Interviewer: The target is an SCP domain-containing protein from Magnoliopsida.

Target sequence: MPRTIPRTFSTRTARALVGVGPMTWDDNVAAYAQNYANQRAGDCNLIHSGGQYGENLFWGWDADYSAADAVNSWVSEAADYDYNSNTCAAGKQCGHYTQVVWRNSVRLGCTKVGCNNGGIFIICNYDPPGNFIVQTPY

Starting minibinder: MSKLEGSMTVVLPISEEFLEDLREKFGKIGAEVEISEEAFEEEGREYRLIEISVDAEKFQEFVKILKELKEKYPEEFDENSKINIKAISEQ

In silico complex, binder last:
Amino acid sequence: MPRTIPRTFSTRTARALVGVGPMTWDDNVAAYAQNYANQRAGDCNLIHSGGQYGENLFWGWDADYSAADAVNSWVSEAADYDYNSNTCAAGKQCGHYTQVVWRNSVRLGCTKVGCNNGGIFIICNYDPPGNFIVQTPY
Amino acid sequence: MSKLEGSMTVVLPISEEFLEDLREKFGKIGAEVEISEEAFEEEGREYRLIEISVDAEKFQEFVKILKELKEKYPEEFDENSKINIKAISEQ
């Protein structure tokens, strides 16, 4: 079922652009993601799981969204991110992108589930978690 | 504190009626709406990106408004249009 999501392709491309090595798919991280996505499928509210992993959440509607679509949306924040100052443009959010390219996050697991509200919920979890305050992602 | 960032790609030209209704509906839930200054092209058609920022607890209201707008203004979207929401990653 959730194994139809491309495992690491779009994440690898984004990391390569900034000189960071690829992540490895991890079945334990993916199982965590699957279990949480199943819990959310009733309403698909974008509520973080609160666990030990870094986490990106995505909901899409009116199309058959893929993991690549979610990663592209998260990575699009690169346009708002300034590495030299480690800041995000005012009024914008860059934390999805910085997690995707976080050098020390090396294990990845993702899944997607259909929602009762008609959308698609996609989650990726990252181990170790990234986005520590003050630290640059790479 | 937590925010959702939604986006919609809409087909050019965009009707004024659609934009006015969109700003009114999202304004009622406290959302901030930005519409790209530049169009972009995909598969030979032109689109504008509409970005919506809103508090995370408004997810269900966001989804309701998206569905209402799509139902009322189906001509603003096509098979390549994307409608999605993402939430901030936690540390």

All structures and outcomes here come from computer prediction, with nothing measured in a laboratory.

The first round makes E51L/Q60N/K67S in the binder. How does it fare?

Designer: It ranks lower than the start. Glu51, in the binder's fourth strand, loses its salt bridge to target Lys92. In the second helix, Gln60 hydrogen-bonds to target Asp43 and Asn45, which the shorter asparagine only grazes. Ser67 still meets target Trp61 but lacks the lysine's bond to the Asn117 backbone. Any of these losses could contribute.

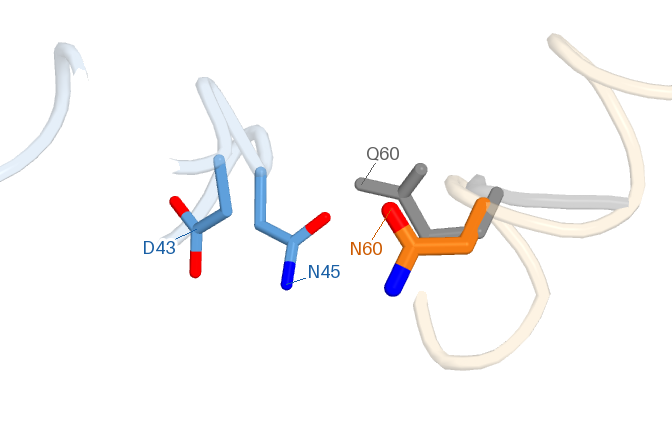
Q60N beside target Asp43 and Asn45, with the old side chain gray, the new one orange and target residues blue. The close-ups each come from a single predicted structure, whose polar contacts are dashed; the text counts only contacts that most of the models share.

Interviewer: What about K86W, in the fifth strand?

Designer: That is expected to hurt. Lys86 lies against target Ser73, Trp74 and His96 and forms a salt bridge with Glu77. Tryptophan keeps those neighbors and adds Phe58, but offers Glu77 only a hydrogen bond. The charge pairing seems to be worth more than extra aromatic surface.

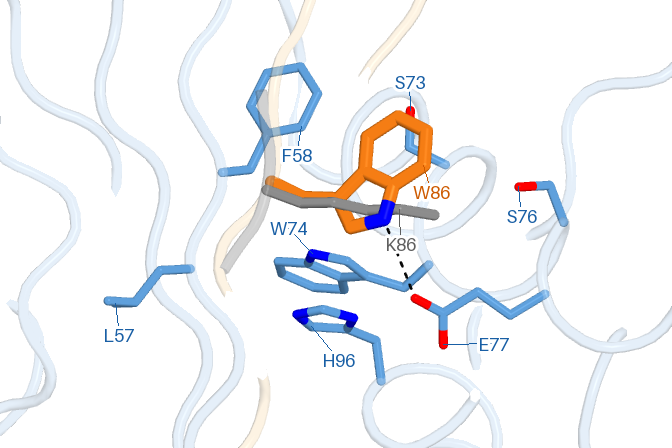
K86W among target Phe58, Ser73, Trp74, Glu77 and His96.

Interviewer: And K3D/E5H, in the first strand?

Designer: The ranking is about unchanged. Lys3 only brushes target Gln93, and aspartate has no lasting contact. His5 removes a negative charge near target Glu77 but hardly reaches Gln93. Both positions appear peripheral.

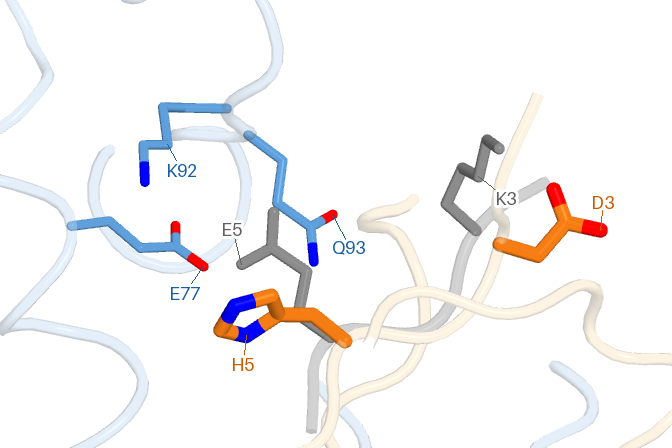
K3D/E5H near target Glu77, Lys92 and Gln93.

Interviewer: What does E34R/F59L/L66F do?

Designer: It ranks far lower. Arg34, in the second strand, turns a salt bridge with target Lys92 into a meeting of positive charges. In the second helix, Phe59 covers target Cys44, Asn45, Leu46 and Trp59, whereas leucine reaches only Asn45. Phe66 gives up the leucine's contact with target Trp59 and just skims Trp61. Repulsion and poorer packing are both plausible causes.

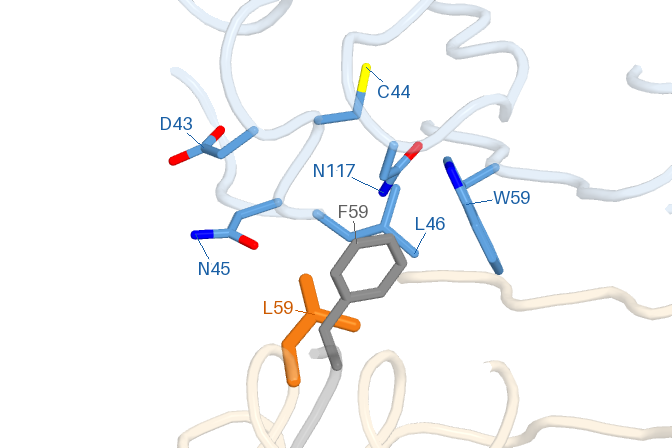
F59L beside target Cys44, Asn45, Leu46 and Trp59.

Interviewer: How about L66R on its own?

Designer: It is expected to hurt badly. Leu66 rests against target Trp59, and with arginine the prediction cannot place the binder reliably, so there are no new contacts to read. My inference is that a charge is poorly tolerated where the helix meets this aromatic surface.

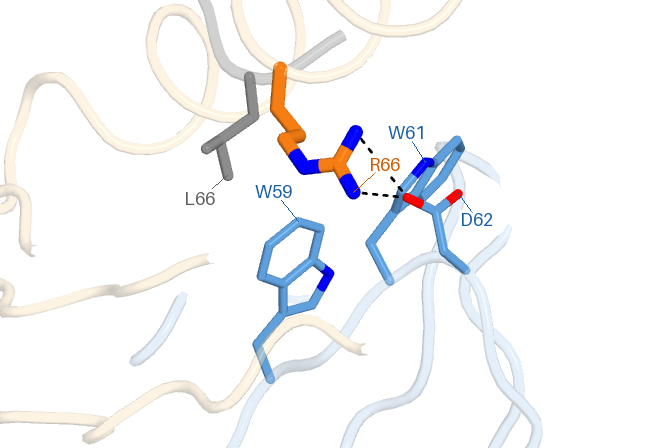
L66R with target Trp59, Trp61 and Asp62.

Interviewer: Next is A87E, in the fifth strand.

Designer: It ranks about level with the start. Ala87 touches target Leu46 and Leu57, and its backbone hydrogen-bonds to His96. Glutamate loses Leu57 but keeps the rest, which may be enough to accommodate it.

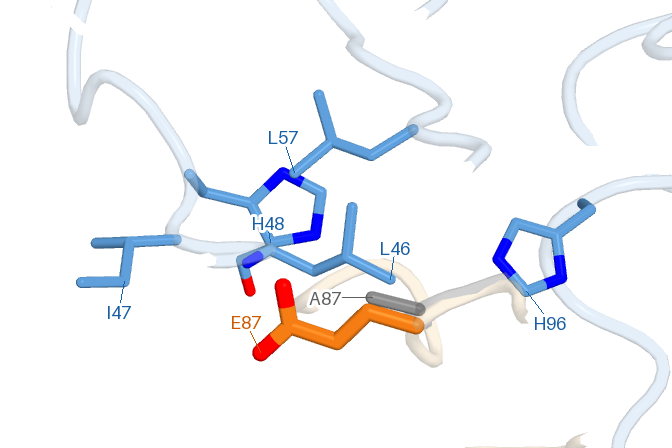
A87E near target Leu46, Leu57 and His96.

Interviewer: What happens with E5Q/K82R?

Designer: The pair ranks higher and becomes the running best. Gln5 has no steady target contact, but it removes the negative charge near target Glu77. In the fifth strand, Arg82 keeps the lysine's contact with target Tyr65 and adds Ala63, despite approaching the positive Arg7. Since K3D/E5H also removes that negative charge without benefit, I lean toward the arginine, though neither substitution is isolated.

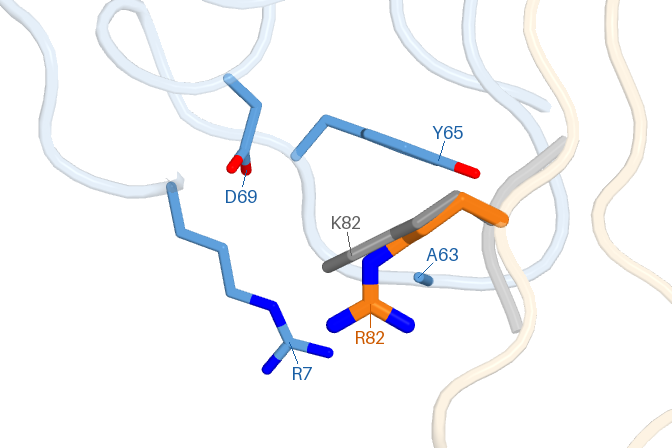
K82R near target Arg7, Ala63 and Tyr65.

Interviewer: On that new base, what about K86D/A87M?

Designer: It ranks much lower. Asp86 hydrogen-bonds to target Ser73 and Trp74, but the salt bridge to Glu77 goes, and an acid is a poor partner for that glutamate. Met87 trades target Leu57 for His48. This round alone cannot divide the cost between them.

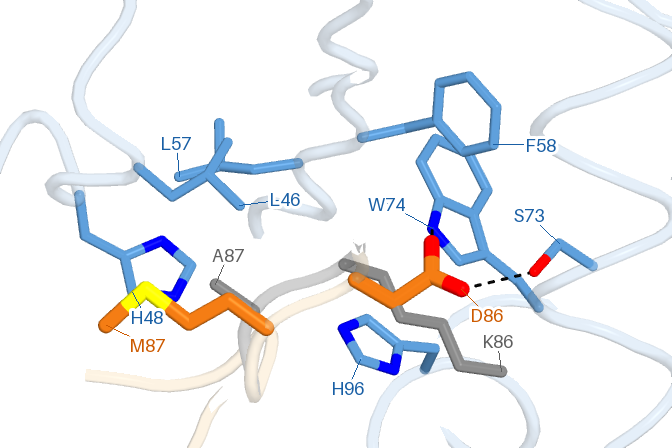
K86D/A87M among target His48, Leu57, Ser73, Trp74 and His96.

Interviewer: And L66Q, in the second helix?

Designer: A large drop in rank follows. In the running best, Leu66 only lightly touches target Trp59 and Trp61, while glutamine lies against Trp61 and hydrogen-bonds to it. Those contacts don't explain the drop. Taken with arginine, it suggests this position needs a nonpolar side chain, perhaps partly to support the binder's own fold.

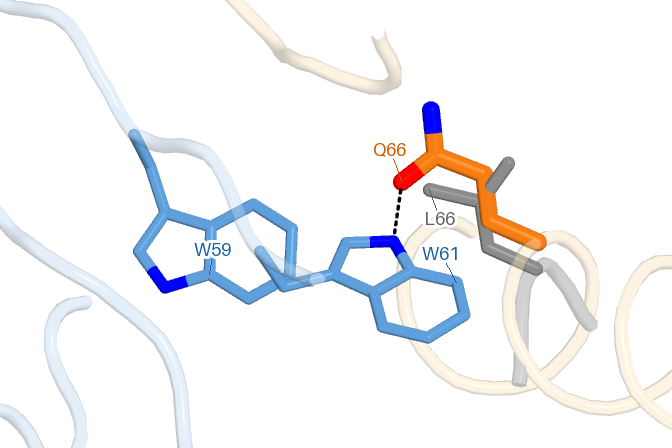
L66Q beside target Trp59 and Trp61.

Interviewer: How does A87T compare?

Designer: It is expected to hurt. Threonine retains the alanine's contacts with target Leu46, Leu57 and His96, adding a side-chain hydrogen bond to His96 and a backbone bond to Gln93. The contacts leave the result unexplained, and they show that extra hydrogen bonds need not improve a prediction.

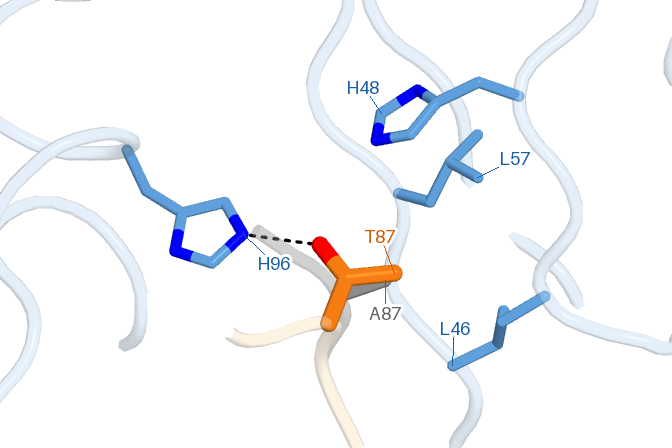
A87T near target Leu46, Leu57 and His96.

Interviewer: What about S89V, in the loop after the fifth strand?

Designer: It ranks lower than the running best. Ser89 scarcely meets target His48, and valine sits more fully against it. That gain gives no clear reason for the decline, though a small polar residue may suit this loop better than a branched, greasy one.

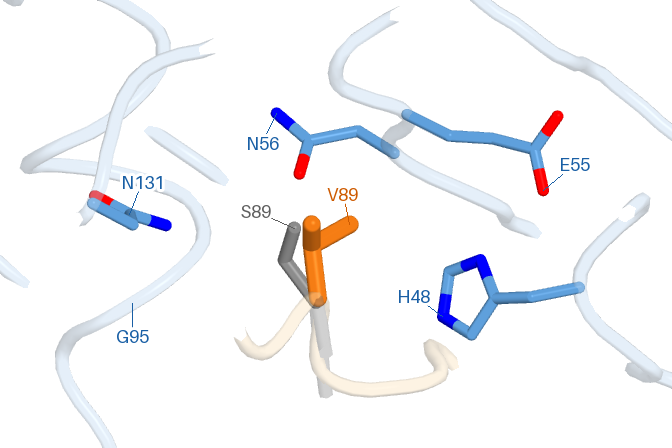
S89V near target His48, Asn56 and Gly95.

Interviewer: And A87M alone?

Designer: That ranks lower too. Methionine keeps target Leu46 and the backbone bond to His96 but loses Leu57. Glutamate loses Leu57 harmlessly, so changes elsewhere may matter more: binder Phe59 leaves target Leu46, and binder Glu34 loses its salt bridge to Lys92. The drop is smaller than with K86D/A87M, suggesting that Asp86 adds a cost of its own.

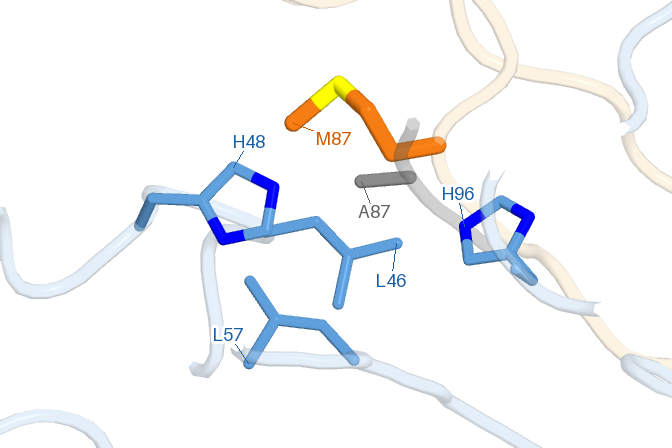
A87M near target Leu46, Leu57 and His96.

Interviewer: What does I88F do in the loop?

Designer: It is expected to help, and is carried forward into the running best. Ile88 touches target Gln93, while phenylalanine spreads across Gln93, Gly95 and His96. Its backbone hydrogen-bonds to target His48 and His96, and binder Ser89 gains a backbone bond to His48. The broad ring probably helps seat the whole loop.

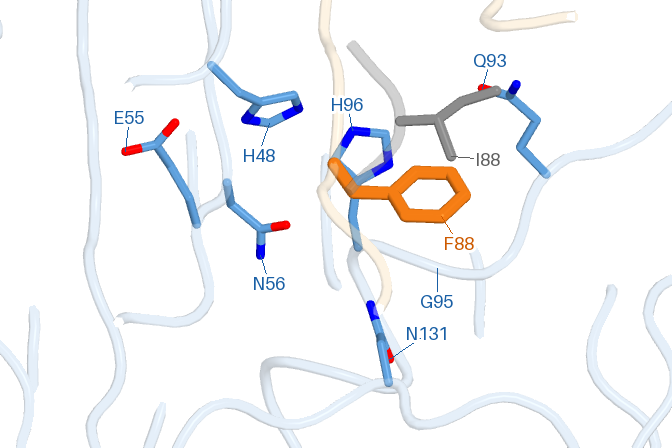
I88F among target His48, Gln93, Gly95 and His96.

Interviewer: Next comes V63A/R82F.

Designer: This pair ranks lower. In the second helix, Ala63 still meets target Trp59, though with a smaller side chain than valine. Phe82 keeps target Tyr65 but loses the arginine's contact with Ala63 of the target. Binder Ser89 also loses its backbone bond to His48. Reduced coverage may be responsible, but I cannot assign it to either substitution.

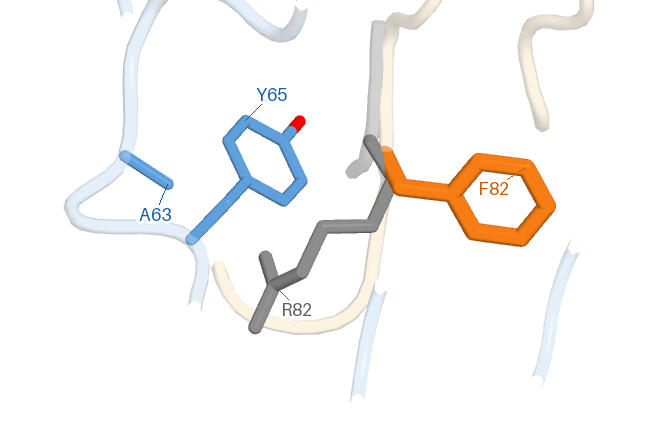
R82F beside target Ala63 and Tyr65.

Interviewer: How does E51K/K70I fare?

Designer: It falls far lower in rank. Lys51 puts a positive charge beside target Lys92, where glutamate makes a salt bridge. In the second helix, Ile70 keeps the lysine's contact with target Trp61 but cannot pair with Asp62. Charge matching suffers at both sites, which likely outweighs the closer contact binder Leu66 gains with the tryptophans.

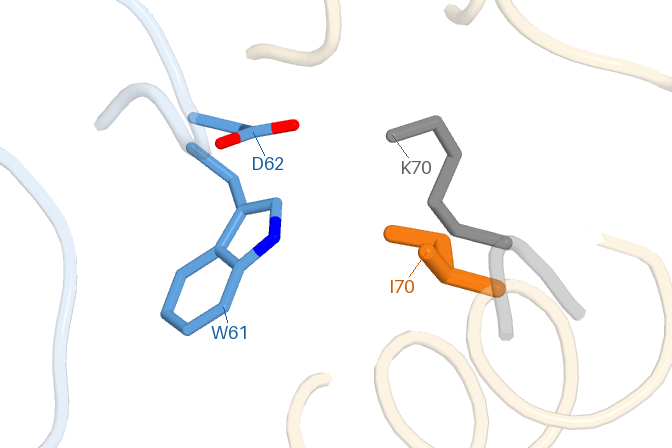
K70I beside target Trp61 and Asp62.

Interviewer: And E51Q/I83L/Q91D?

Designer: They are expected to hurt severely. Neutral Gln51 loses the salt bridge to target Lys92. In the fifth strand, Leu83 preserves the isoleucine's contacts with target Trp61 and Tyr65. At the binder's tip, Gln91 touches target Pro129 and Phe132 and pairs with the backbones of Asn131 and Ile133, all of which aspartate loses. Binder Phe88 and Ser89 shed backbone bonds too, so a loosened tail may share the blame with the missing charge.

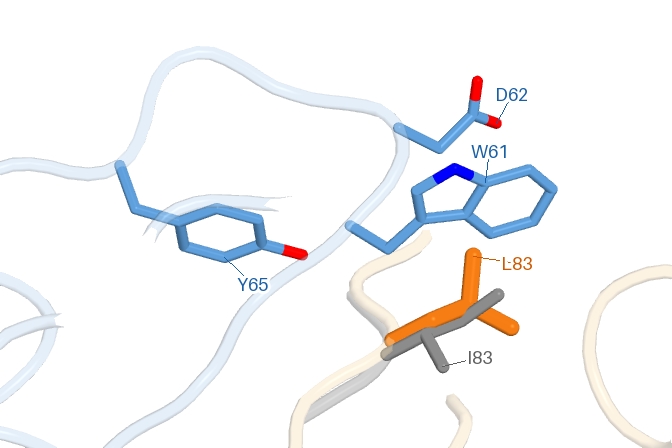
I83L near target Trp61, Asp62 and Tyr65.

Interviewer: What about I83V/I85V/A87P, all in the fifth strand?

Designer: Together they rank higher and become the running best. The valines keep the isoleucines' side-chain contacts and their backbone pairing with target Trp61 and Trp59. Pro87 still touches target Leu57, but lacking an amide hydrogen, it loses the alanine's backbone pairing there, and its backbone bonds to Gln93 instead of His96.

The binder shifts, bringing its Leu66 against both tryptophans, while its Glu34 loses the salt bridge to Lys92. Smaller strand residues may let the helix settle closer, and proline may stiffen the strand's end, but the credit belongs to the set.

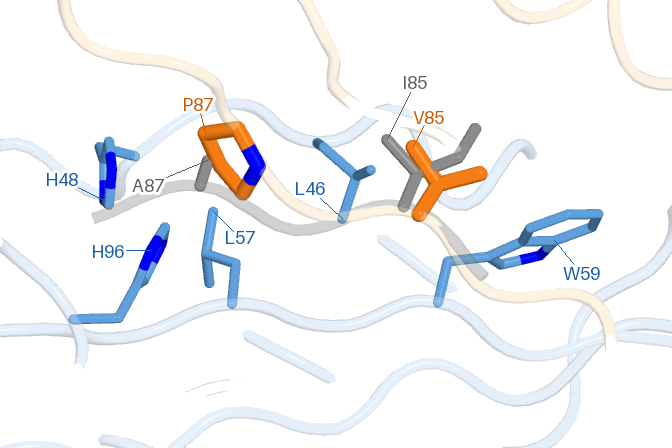
I85V and A87P near target Leu46, Leu57, Trp59 and His96.

Interviewer: How does L66M/S81T compare?

Designer: The ranking hardly moves. Met66 keeps target Trp61 and loses Trp59, which binder Phe62 now touches. Thr81, in the loop before the fifth strand, brushes target Asp62, Ala63 and Tyr65, where serine has no stable contact. Methionine's apparent acceptability fits a preference for flexible nonpolar side chains at position 66.

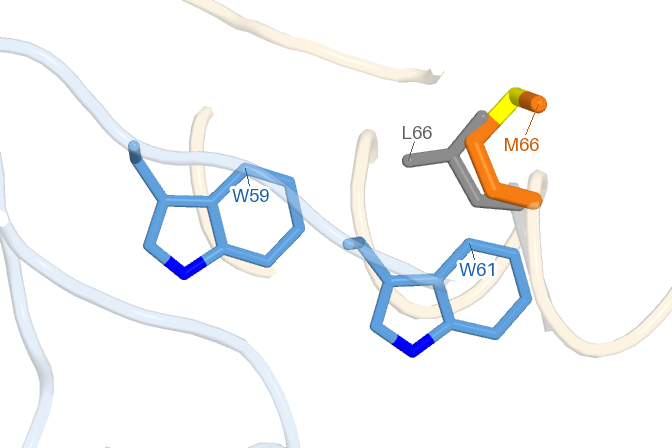
L66M beside target Trp59 and Trp61.

Interviewer: And F59A/L66E/V83E?

Designer: It ranks far lower, and no dependable bound arrangement emerges. Binder Phe59 normally covers target Cys44, Asn45 and Trp59, Leu66 meets Trp59 and Trp61, and Val83 sits against Trp61. Removing the ring and adding acids probably disrupts this hydrophobic cluster, although the individual effects cannot be separated.

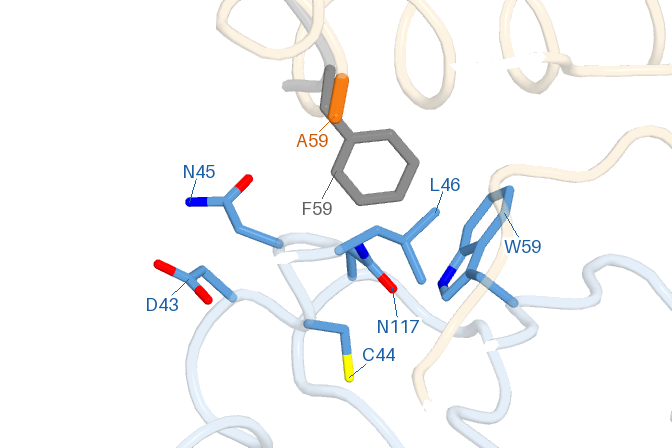
F59A, laid onto the earlier design's pose, near target Cys44, Asn45, Leu46 and Trp59.

Interviewer: Which design is best overall?

Designer: The one carrying E5Q/K82R/I83V/I85V/A87P/I88F. It ranks far higher than the start, and its interface is predicted with confidence.

Final sequence: MSKLQGSMTVVLPISEEFLEDLREKFGKIGAEVEISEEAFEEEGREYRLIEISVDAEKFQEFVKILKELKEKYPEEFDENSRVNVKPFSEQ

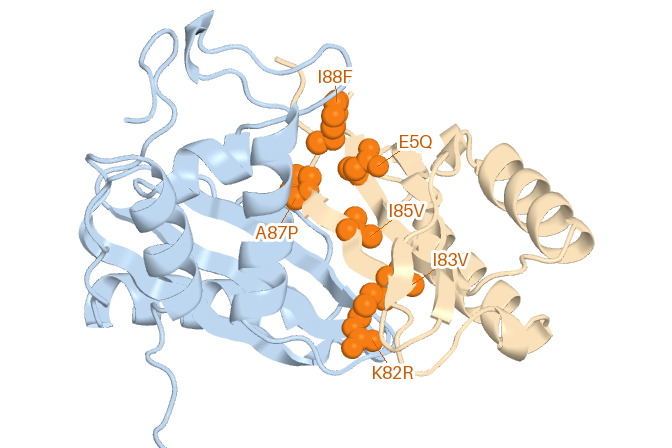
The whole final complex, with the target pale blue, the binder pale orange and side chains that differ from the start as orange spheres.

Interviewer: What does this target want from a binder?

Designer: The predictions favor a strand that pairs with the backbone of target Trp59 and Trp61, beside a helix that covers their rings. On the binder, that means valines at 83 and 85, accepted together with Pro87, plus Phe59, Val63 and leucine or perhaps methionine at 66. An aromatic ring at 88 is favored near target Gln93.

Around that core, they favor binder Lys86 facing target Glu77, with support from combined substitutions for Lys70 facing Asp62, Arg82 against Ala63 and Tyr65, and Gln60 and Lys67 long enough to reach their hydrogen-bond partners. Keeping Glu51 also looks prudent, although its salt bridge is not among the final contacts.

The predictions argue against polar or charged side chains at binder position 66, losing the positive charge at 86, threonine or methionine at 87, valine at 89, and probably positive charges facing target Lys92. They also caution against judging a substitution by added contacts alone, since several designs gain them and still rank lower.